Client: The target is a DUF2478 domain-containing protein from Rhodospirillales.

Target sequence: MSDQDTQAIRAAAVLYTPEMTERSVLAAFAEEQKTKGLKVGGLVQQDHLDDQGIKDGIDAIAVDTGEHIPLKRPTESDFINGVCSLDHSALTESTGALRRAINNKADLIIVEKFGEQEQKGAGLADEILSAMAEGIPILILVPASALEQWNRFSGGLADLLPYSPEAIGRWWDGIRAE

Starting minibinder: SRLERELRRLVRQVEEVAGLNPYAEGVLTIFRLQLARIERRQRAGEITEEQALRQQIKVARKELRIAERRLREAQQ

Modelled complex:
């Protein structure tokens, strides 16, 4: 009991680059663990396609509920001077998904991604840090171009993994053997 | 108390040694969150004050060891 409450940081950053075409590695990993009966929470991302099959935005998907959270719809930025209600709603729902996973003591949290807002210390930054401090296993998708920002943010306390199911699996096996 | 003095000493050492390494801000933010989590559990009655101090000391000792290792590696 008390040893689990003082467990080390169990975080890994999965590094990706724009030329990588496989976008489902973390979502597939999350589903695999859920099929094994584990509580997996957090957020993955998926392109949103219009009626013609052309990308017109991005959704986050809450891993535990399957709920879609619109993150980007370019035409919605045509608009109202000032704060966009979609941006506020997306942030509230996204932080809620992470806080729910932390509060429910998920076995694993997935976060796509450490993007521009998180790089500035905004967006999901606080929830990512809280999950790390709680010792909950967490996998975060990090653009390779943001590696320095990630290291500053995470204190270098996370493992760095290539974008591969095999590397993620080896990391996870190590976490579970502890 | 003896445990309180030990914890304060360790926290100072963590702040000093981690401050000499890159990424100190992230390290210290996470460290402080870890200590706060333990305190929250104690205030909620989940653990005693002595148990909380011993867990916080364990966290601080581990963080100090990591920070000292990083400092040695940076000097190679």
């Amino acid at each position: 009991m008390s040893d689990q409450d003082t467990q080390a940081i169990r975080a890994a950053a999965v590094l990706y680059t724009p030329e990588m075409t496989e976008r489902s590695v973390l979502a597939a990993f999350a589903e695999e663990q859920k099929t094994k009966g584990l509580k997996v929470g957090g957020l993955v991302q998926q392109d949103h396609l219009d009626d013609q099959g052309i990308k017109d935005g991005i959704d986050a998907i809450a891993v535990d509920t399957g709920e879609h959270i619109p993150l980007k719809r370019p035409t919605e930025s045509d608009f109202i001077n000032g704060v966009c209600s979609l941006d506020h709603s997306a942030l509230t729902e996204s932080t809620g998904a992470l806080r729910r996973a932390i509060n429910n003591k998920a076995d694993l949290i997935i976060v796509e991604k450490f993007g521009e807002q998180e790089q500035k210390g905004a967006g999901l930054a606080d929830e990512i840090l809280s999950a790390m401090a709680e010792g909950i296993p967490i996998l975060i998708l990090v653009p390779a171009s943001a590696l320095e920002q990630w290291n500053r943010f995470s204190g270098g306390l996370a493992d760095l993994l290539p974008y591969s199911p095999e590397a993620i699996g080896r990391w996870w096996d190590g976490i579970r053997a502890e | 108390s003896r445990l309180e003095r030990e914890l304060r000493r360790l926290v100072r050492q963590v702040e000093e040694v981690a401050g000499l390494n890159p990424y100190a801000e992230g390290v210290l933010t996470i460290f402080r969150l870890q200590l706060a989590r333990i305190e929250r559990r104690q205030r909620a009655g989940e653990i005693t004050e002595e148990q909380a101090l011993r867990q916080q000391i364990k966290v601080a000792r581990k963080e100090l060891r990591i920070a000292e290792r990083r400092l040695r590696e940076a000097q190679q």

Consultant: Every structure and binding effect here is a computed prediction, not a measurement.

Client: Does Gln34→Arg + Arg41→Lys + Arg70→Lys improve binding?

Consultant: No, predicted binding is worse, so the start remains the working design. Arg34 gains hydrogen bonds to the target's Thr6 and Gln7 backbone, and Lys41 a salt bridge to its Asp5. Lys70 keeps arginine's bond to target Gly156 but loses Gly155. These contacts don't clearly explain the decline.

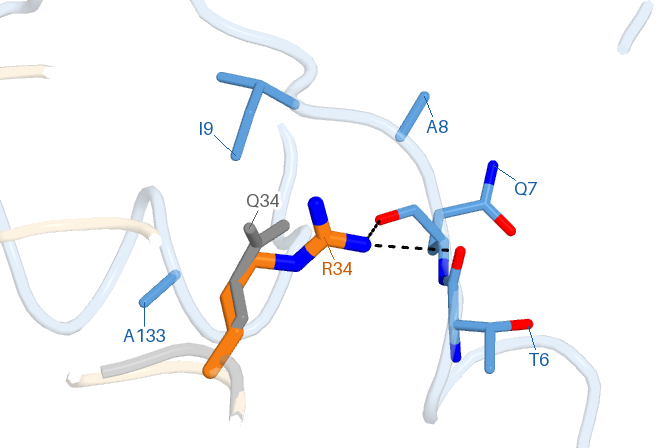
Gln34→Arg, with the old side chain gray, the new orange, and target residues including Thr6, Gln7 and Ala133 blue. Only one of the repeated predictions is pictured each time, with dashes for its possible hydrogen bonds; the text goes by what most predictions agree on, which may be fewer bonds.

Client: Does Leu33→Val + Gln55→Met + Ile66→Leu weaken the interaction?

Consultant: Yes, it is predicted to weaken greatly. The shorter Val33, on helix 2, keeps target Ala133 but no longer reaches Leu129, plausibly loosening hydrophobic packing. Met55 and Leu66 make no lasting contact, and binder Arg70 loses both hydrogen bonds.

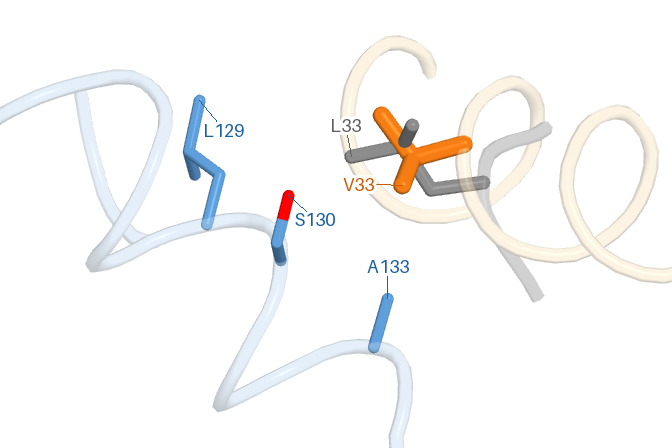
Leu33→Val beside target Leu129 and Ala133.

Client: What is the impact of Gln34→Arg + Lys62→Gln + Arg70→Lys?

Consultant: Predicted binding strength increases, making this the working design. Arg34 again bonds to the target's Thr6 and Gln7 backbone. On helix 3, Gln62 adds a bond to that Thr6 backbone, where lysine only grazed target Ala8. Since the first step shares Arg34 and Lys70, the difference lies in gaining Gln62, keeping Arg41, or both.

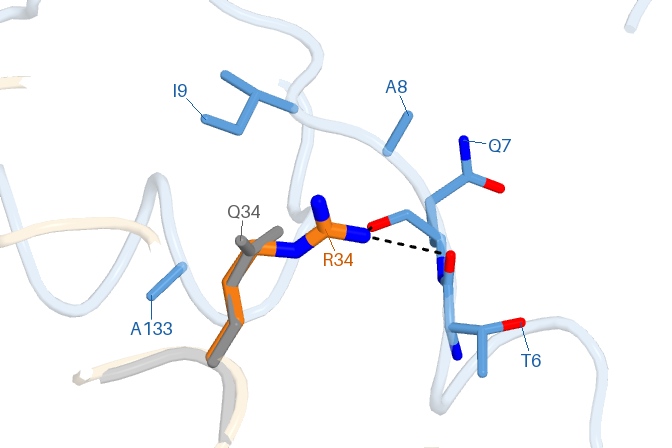
Gln34→Arg beside target Thr6, Gln7 and Ala133.

Client: How does Tyr23→Thr + Ile38→Lys + Ile66→Leu change affinity?

Consultant: It is expected to fall sharply. Tyr23, in a binder loop, hydrogen-bonds to target Glu148 and lies against Asn151, Arg152 and Gly155. The small threonine keeps only Gly155, a loss that may outweigh Lys38's new salt bridge to target Asp5. Leu66 stays peripheral.

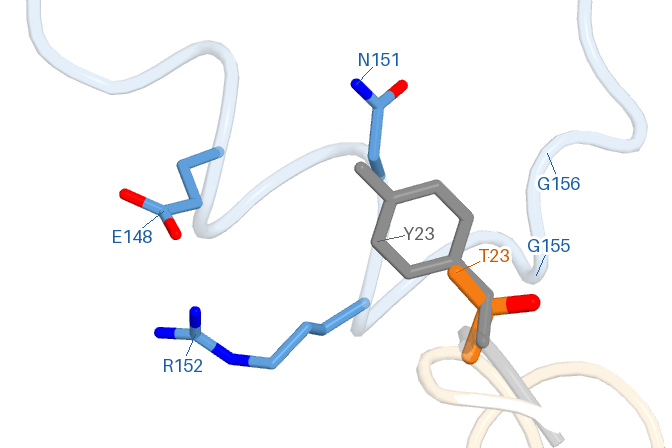
Tyr23→Thr beside target Glu148, Arg152 and Gly155.

Client: Does Val27→Ile + Thr29→Phe + Ile66→Val make it bind better?

Consultant: No, modelled binding stays about the same, and the mutations are dropped. Ile27 meets target Gly155 as valine does, and Val66 hardly engages. Phe29 makes fuller contact with target Leu129 than threonine, without evident net benefit.

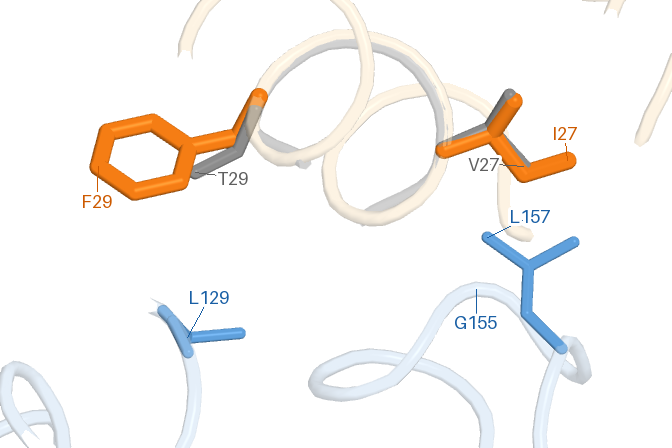
Val27→Ile + Thr29→Phe beside target Leu129 and Gly155.

Client: Does Val27→Ala + Arg41→Ile + Gln62→Met weaken the interaction?

Consultant: Yes, in the prediction. Ala27 scarcely reaches target Gly155, and uncharged Ile41 gives up the working design's salt bridge to target Asp5. Met62 trades the bond to the target's Thr6 backbone for contact with its Ala8. Any of these could contribute.

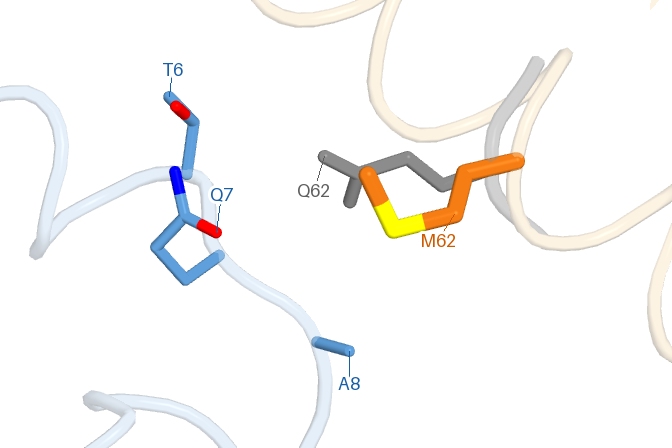
Gln62→Met beside target Thr6, Gln7 and Ala8.

Client: What does Tyr23→Leu + Ile66→Met + Lys70→Arg do to binding strength?

Consultant: Computed strength decreases. Leu23 preserves much of tyrosine's packing but loses target Glu148, and Met66 finds no stable partner. Binder positions 62 and 70 also lose their hydrogen bonds to the target backbone, so the cost may be shared.

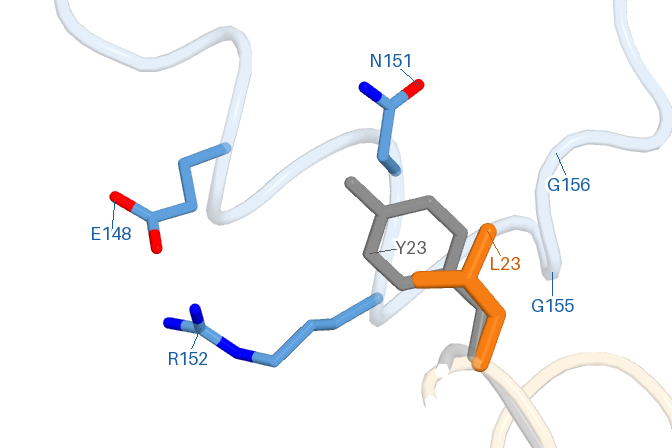
Tyr23→Leu beside target Glu148, Asn151 and Arg152.

Client: How does Tyr23→Phe + Gln55→Glu + Glu63→Asp change affinity?

Consultant: Predicted affinity drops steeply. Phe23 lacks the hydroxyl for bonding to target Glu148 and retains only Arg152. Glu55 replaces a hydrogen bond to target Asp5 with a nearby like charge, probably repelling it. Asp63 loses just a marginal contact.

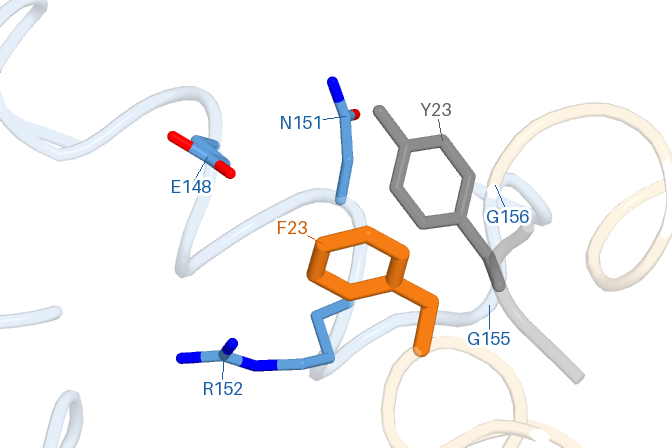
Tyr23→Phe beside target Glu148 and Arg152.

Client: Does Tyr23→Gln + Ile38→Lys + Gln55→Ala improve binding?

Consultant: No, predicted binding is far worse, with no reliable placement of the binder. Removing Tyr23's ring and Gln55's bond to target Asp5 may undermine two parts of the interface at once.

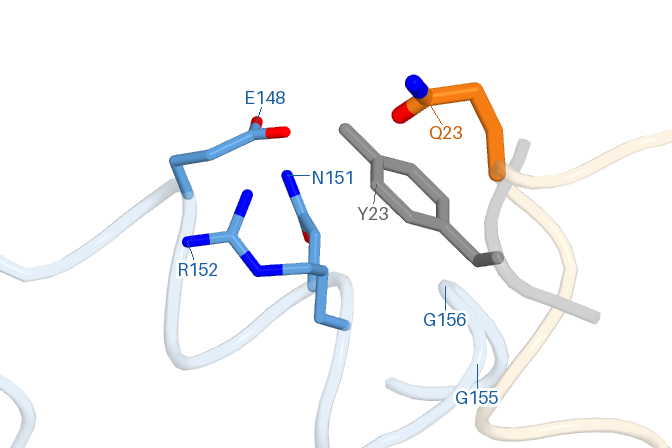
Tyr23→Gln laid onto the earlier design's pose, beside target Glu148 and Arg152.

Client: Does Val27→Ile + Ile30→Leu + Gln55→Arg weaken the interaction?

Consultant: No, the modelled interaction tightens, and this becomes the working design. Arg55 turns the hydrogen bond with target Asp5 into a salt bridge and also reaches Ser2. Leu30 exchanges target Leu157 for Met132 while keeping Ile9, Leu129 and Ser154. Ile27 still rests on target Gly155. Charge pairing and hydrophobic fit may both help, though neither is isolated.

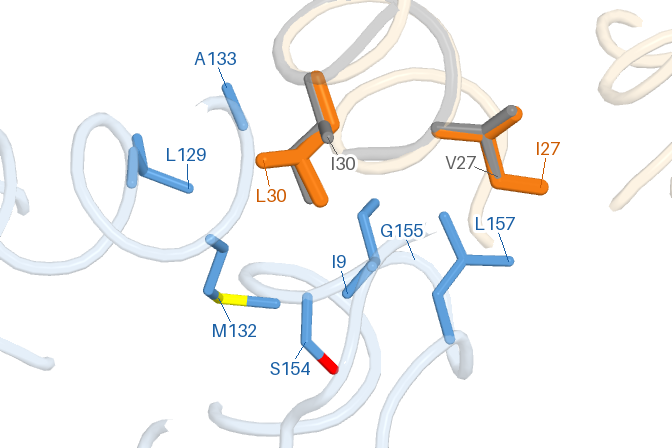
Ile30→Leu + Val27→Ile beside target Ile9, Leu129, Met132 and Gly155.

Client: What is the impact of Ile27→Leu + Arg34→Gln + Arg55→His?

Consultant: Predicted binding strength decreases. Leu27 adds contact with target Leu157, but Gln34 loses arginine's bonds to the target backbone. His55 bonds to target Thr6, while binder positions 55 and 37 both lose salt bridges to target Asp5. The hold on the target's N-terminal segment seems to loosen.

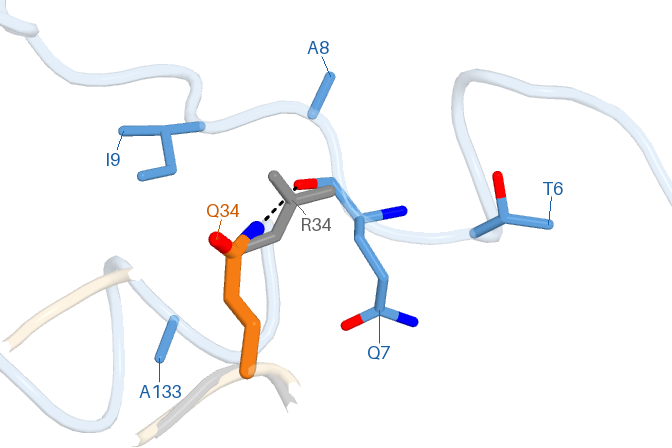
Arg34→Gln beside target Thr6, Gln7 and Ile9.

Client: How does Pro22→Tyr + Leu30→Arg + Arg55→Lys change affinity?

Consultant: Expected affinity is much lower, and the complex is too uncertain to read contacts from. Arg30 would push a charge among the target's hydrophobic Ile9, Leu129 and Met132, a plausible cause, though the other mutations may contribute.

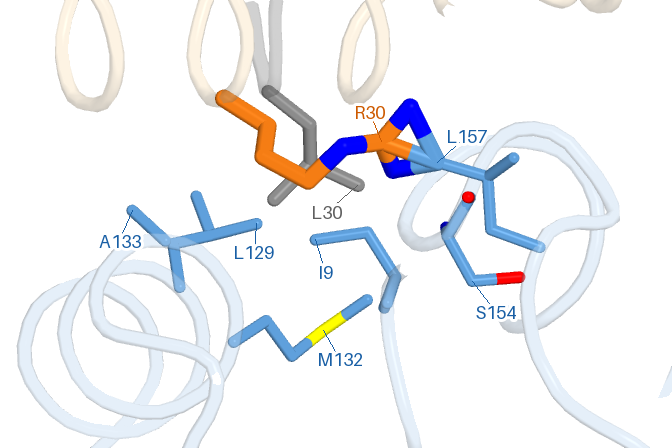
Leu30→Arg beside target Ile9, Leu129 and Met132.

Client: Does Pro22→Glu + Leu33→Asp + Arg41→Val make it bind better?

Consultant: No, it is predicted to bind far worse, with no dependable bound arrangement. Asp33 would put a charge where leucine covers target Leu129 and Ala133, and Val41 cannot form a salt bridge with target Asp5. Replacing Pro22 might also alter the binder's loop.

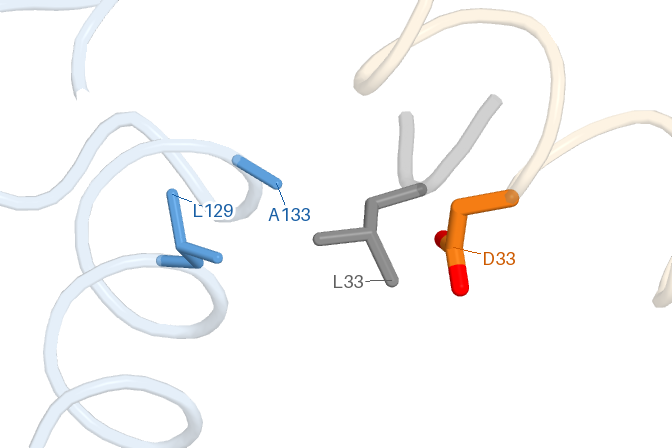
Leu33→Asp laid onto the earlier design's pose, beside target Leu129 and Ala133.

Client: Does Tyr23→Leu + Ile27→Tyr + Arg37→Val weaken the interaction?

Consultant: No, the computed interaction is essentially unaffected, and the working design stays. Leu23 loses target Glu148, and Val37 gives up salt bridges to target Asp5 and Glu134. New contacts may compensate: Tyr27 and Leu30 reach target Leu157, Val37 meets target Ala133, and binder Arg40 pairs with Glu134 instead.

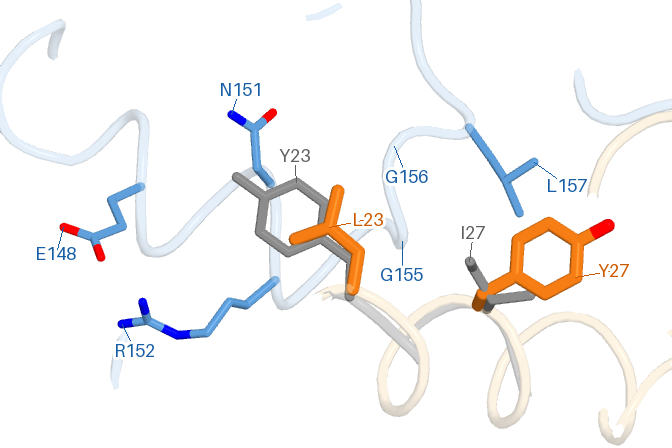
Tyr23→Leu + Ile27→Tyr beside target Glu148, Arg152 and Leu157.

Client: What does Leu30→Val + Lys58→Arg + Lys70→Tyr do to binding strength?

Consultant: It decreases in the prediction. Arg58 and Tyr70 preserve the contacts with target Thr6 and Gly156. Val30 gains target Leu157 but loses Leu129, Met132 and Ser154, suggesting that valine is too short for this patch.

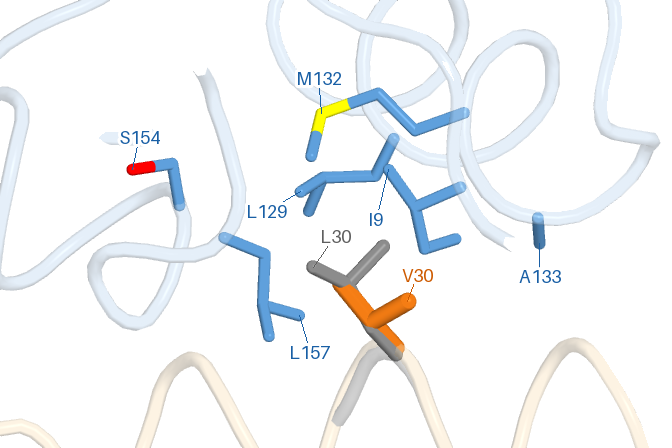
Leu30→Val beside target Leu129, Met132 and Leu157.

Client: How does Tyr23→Asp + Leu30→Ile + Arg34→Gln change affinity?

Consultant: Predicted affinity falls sharply, and the binder's position becomes uncertain. Ile30 and Gln34 both occur in the starting design, so suspicion falls on Asp23, which removes the ring and would bring negative charge near target Glu148. Losing Arg34's hydrogen bonds may compound that.

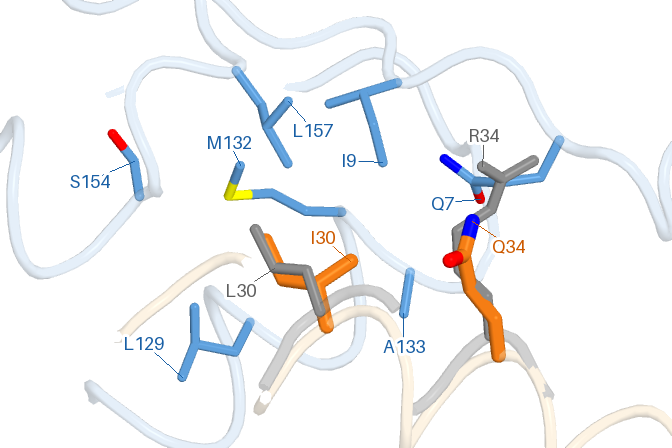
Leu30→Ile + Arg34→Gln beside target Gln7, Ile9 and Met132.

Client: Does Ile27→Leu + Arg34→Gln + Gln62→Lys improve binding?

Consultant: No, modelled binding is far worse. Gln34 again loses the bonds to target Thr6 and Gln7, and binder Arg55 leaves target Ser2. Yet Lys62 keeps its hydrogen bond and Leu27 adds target Leu157, so the contacts only partly explain so large a drop.

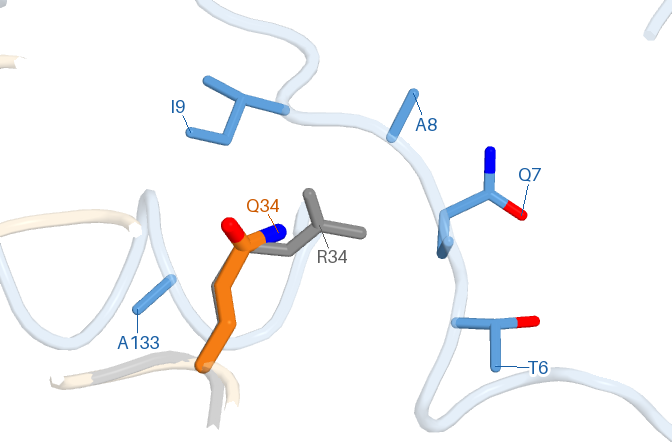
Arg34→Gln beside target Thr6, Gln7 and Ala133.

Client: Which design is best overall?

Consultant: The working design carrying Val27→Ile + Ile30→Leu + Gln34→Arg + Gln55→Arg + Lys62→Gln + Arg70→Lys. It is predicted to bind far better than the start, with a confidently modelled interface.

Final sequence: SRLERELRRLVRQVEEVAGLNPYAEGILTLFRLRLARIERRQRAGEITEEQALRRQIKVARQELRIAERKLREAQQ

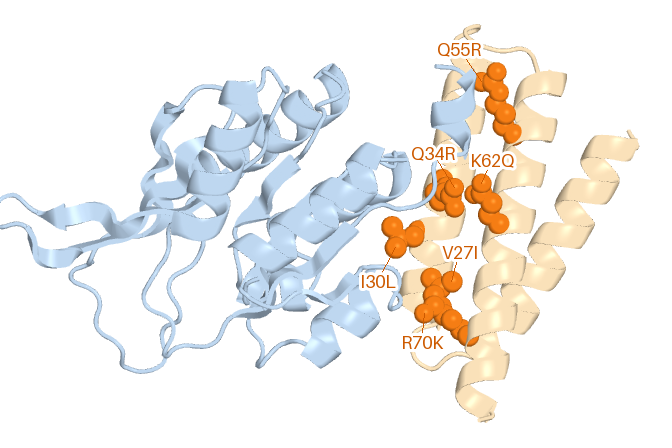
The final complex, target pale blue and binder pale orange, with side chains that differ from the start as orange spheres.

Client: What does this target want from a binder?

Consultant: The predictions favor three features, though all are inferred from combined mutations. One is a hydrophobic center, with binder Leu30 and Leu33 covering target Ile9, Leu129, Met132 and Ala133.

Another is a polar grip on the target's N-terminal segment. Binder Arg37, Arg41 and Arg55 pair with its Asp5, while Arg34 and Gln62 hydrogen-bond to its backbone.

The third is coverage of the target from Glu148 to Gly156, through the binder's Tyr23 ring and hydroxyl, Ile27 packing and Lys70 hydrogen bond. Leu23 and Val37 appear tolerable together with Tyr27.

The predictions disfavor designs with shorter or charged side chains at binder positions 30 and 33, small or nonaromatic polar ones at 23, a return to glutamine at 34, hydrophobic ones at 41, or an acid at 55 facing target Asp5.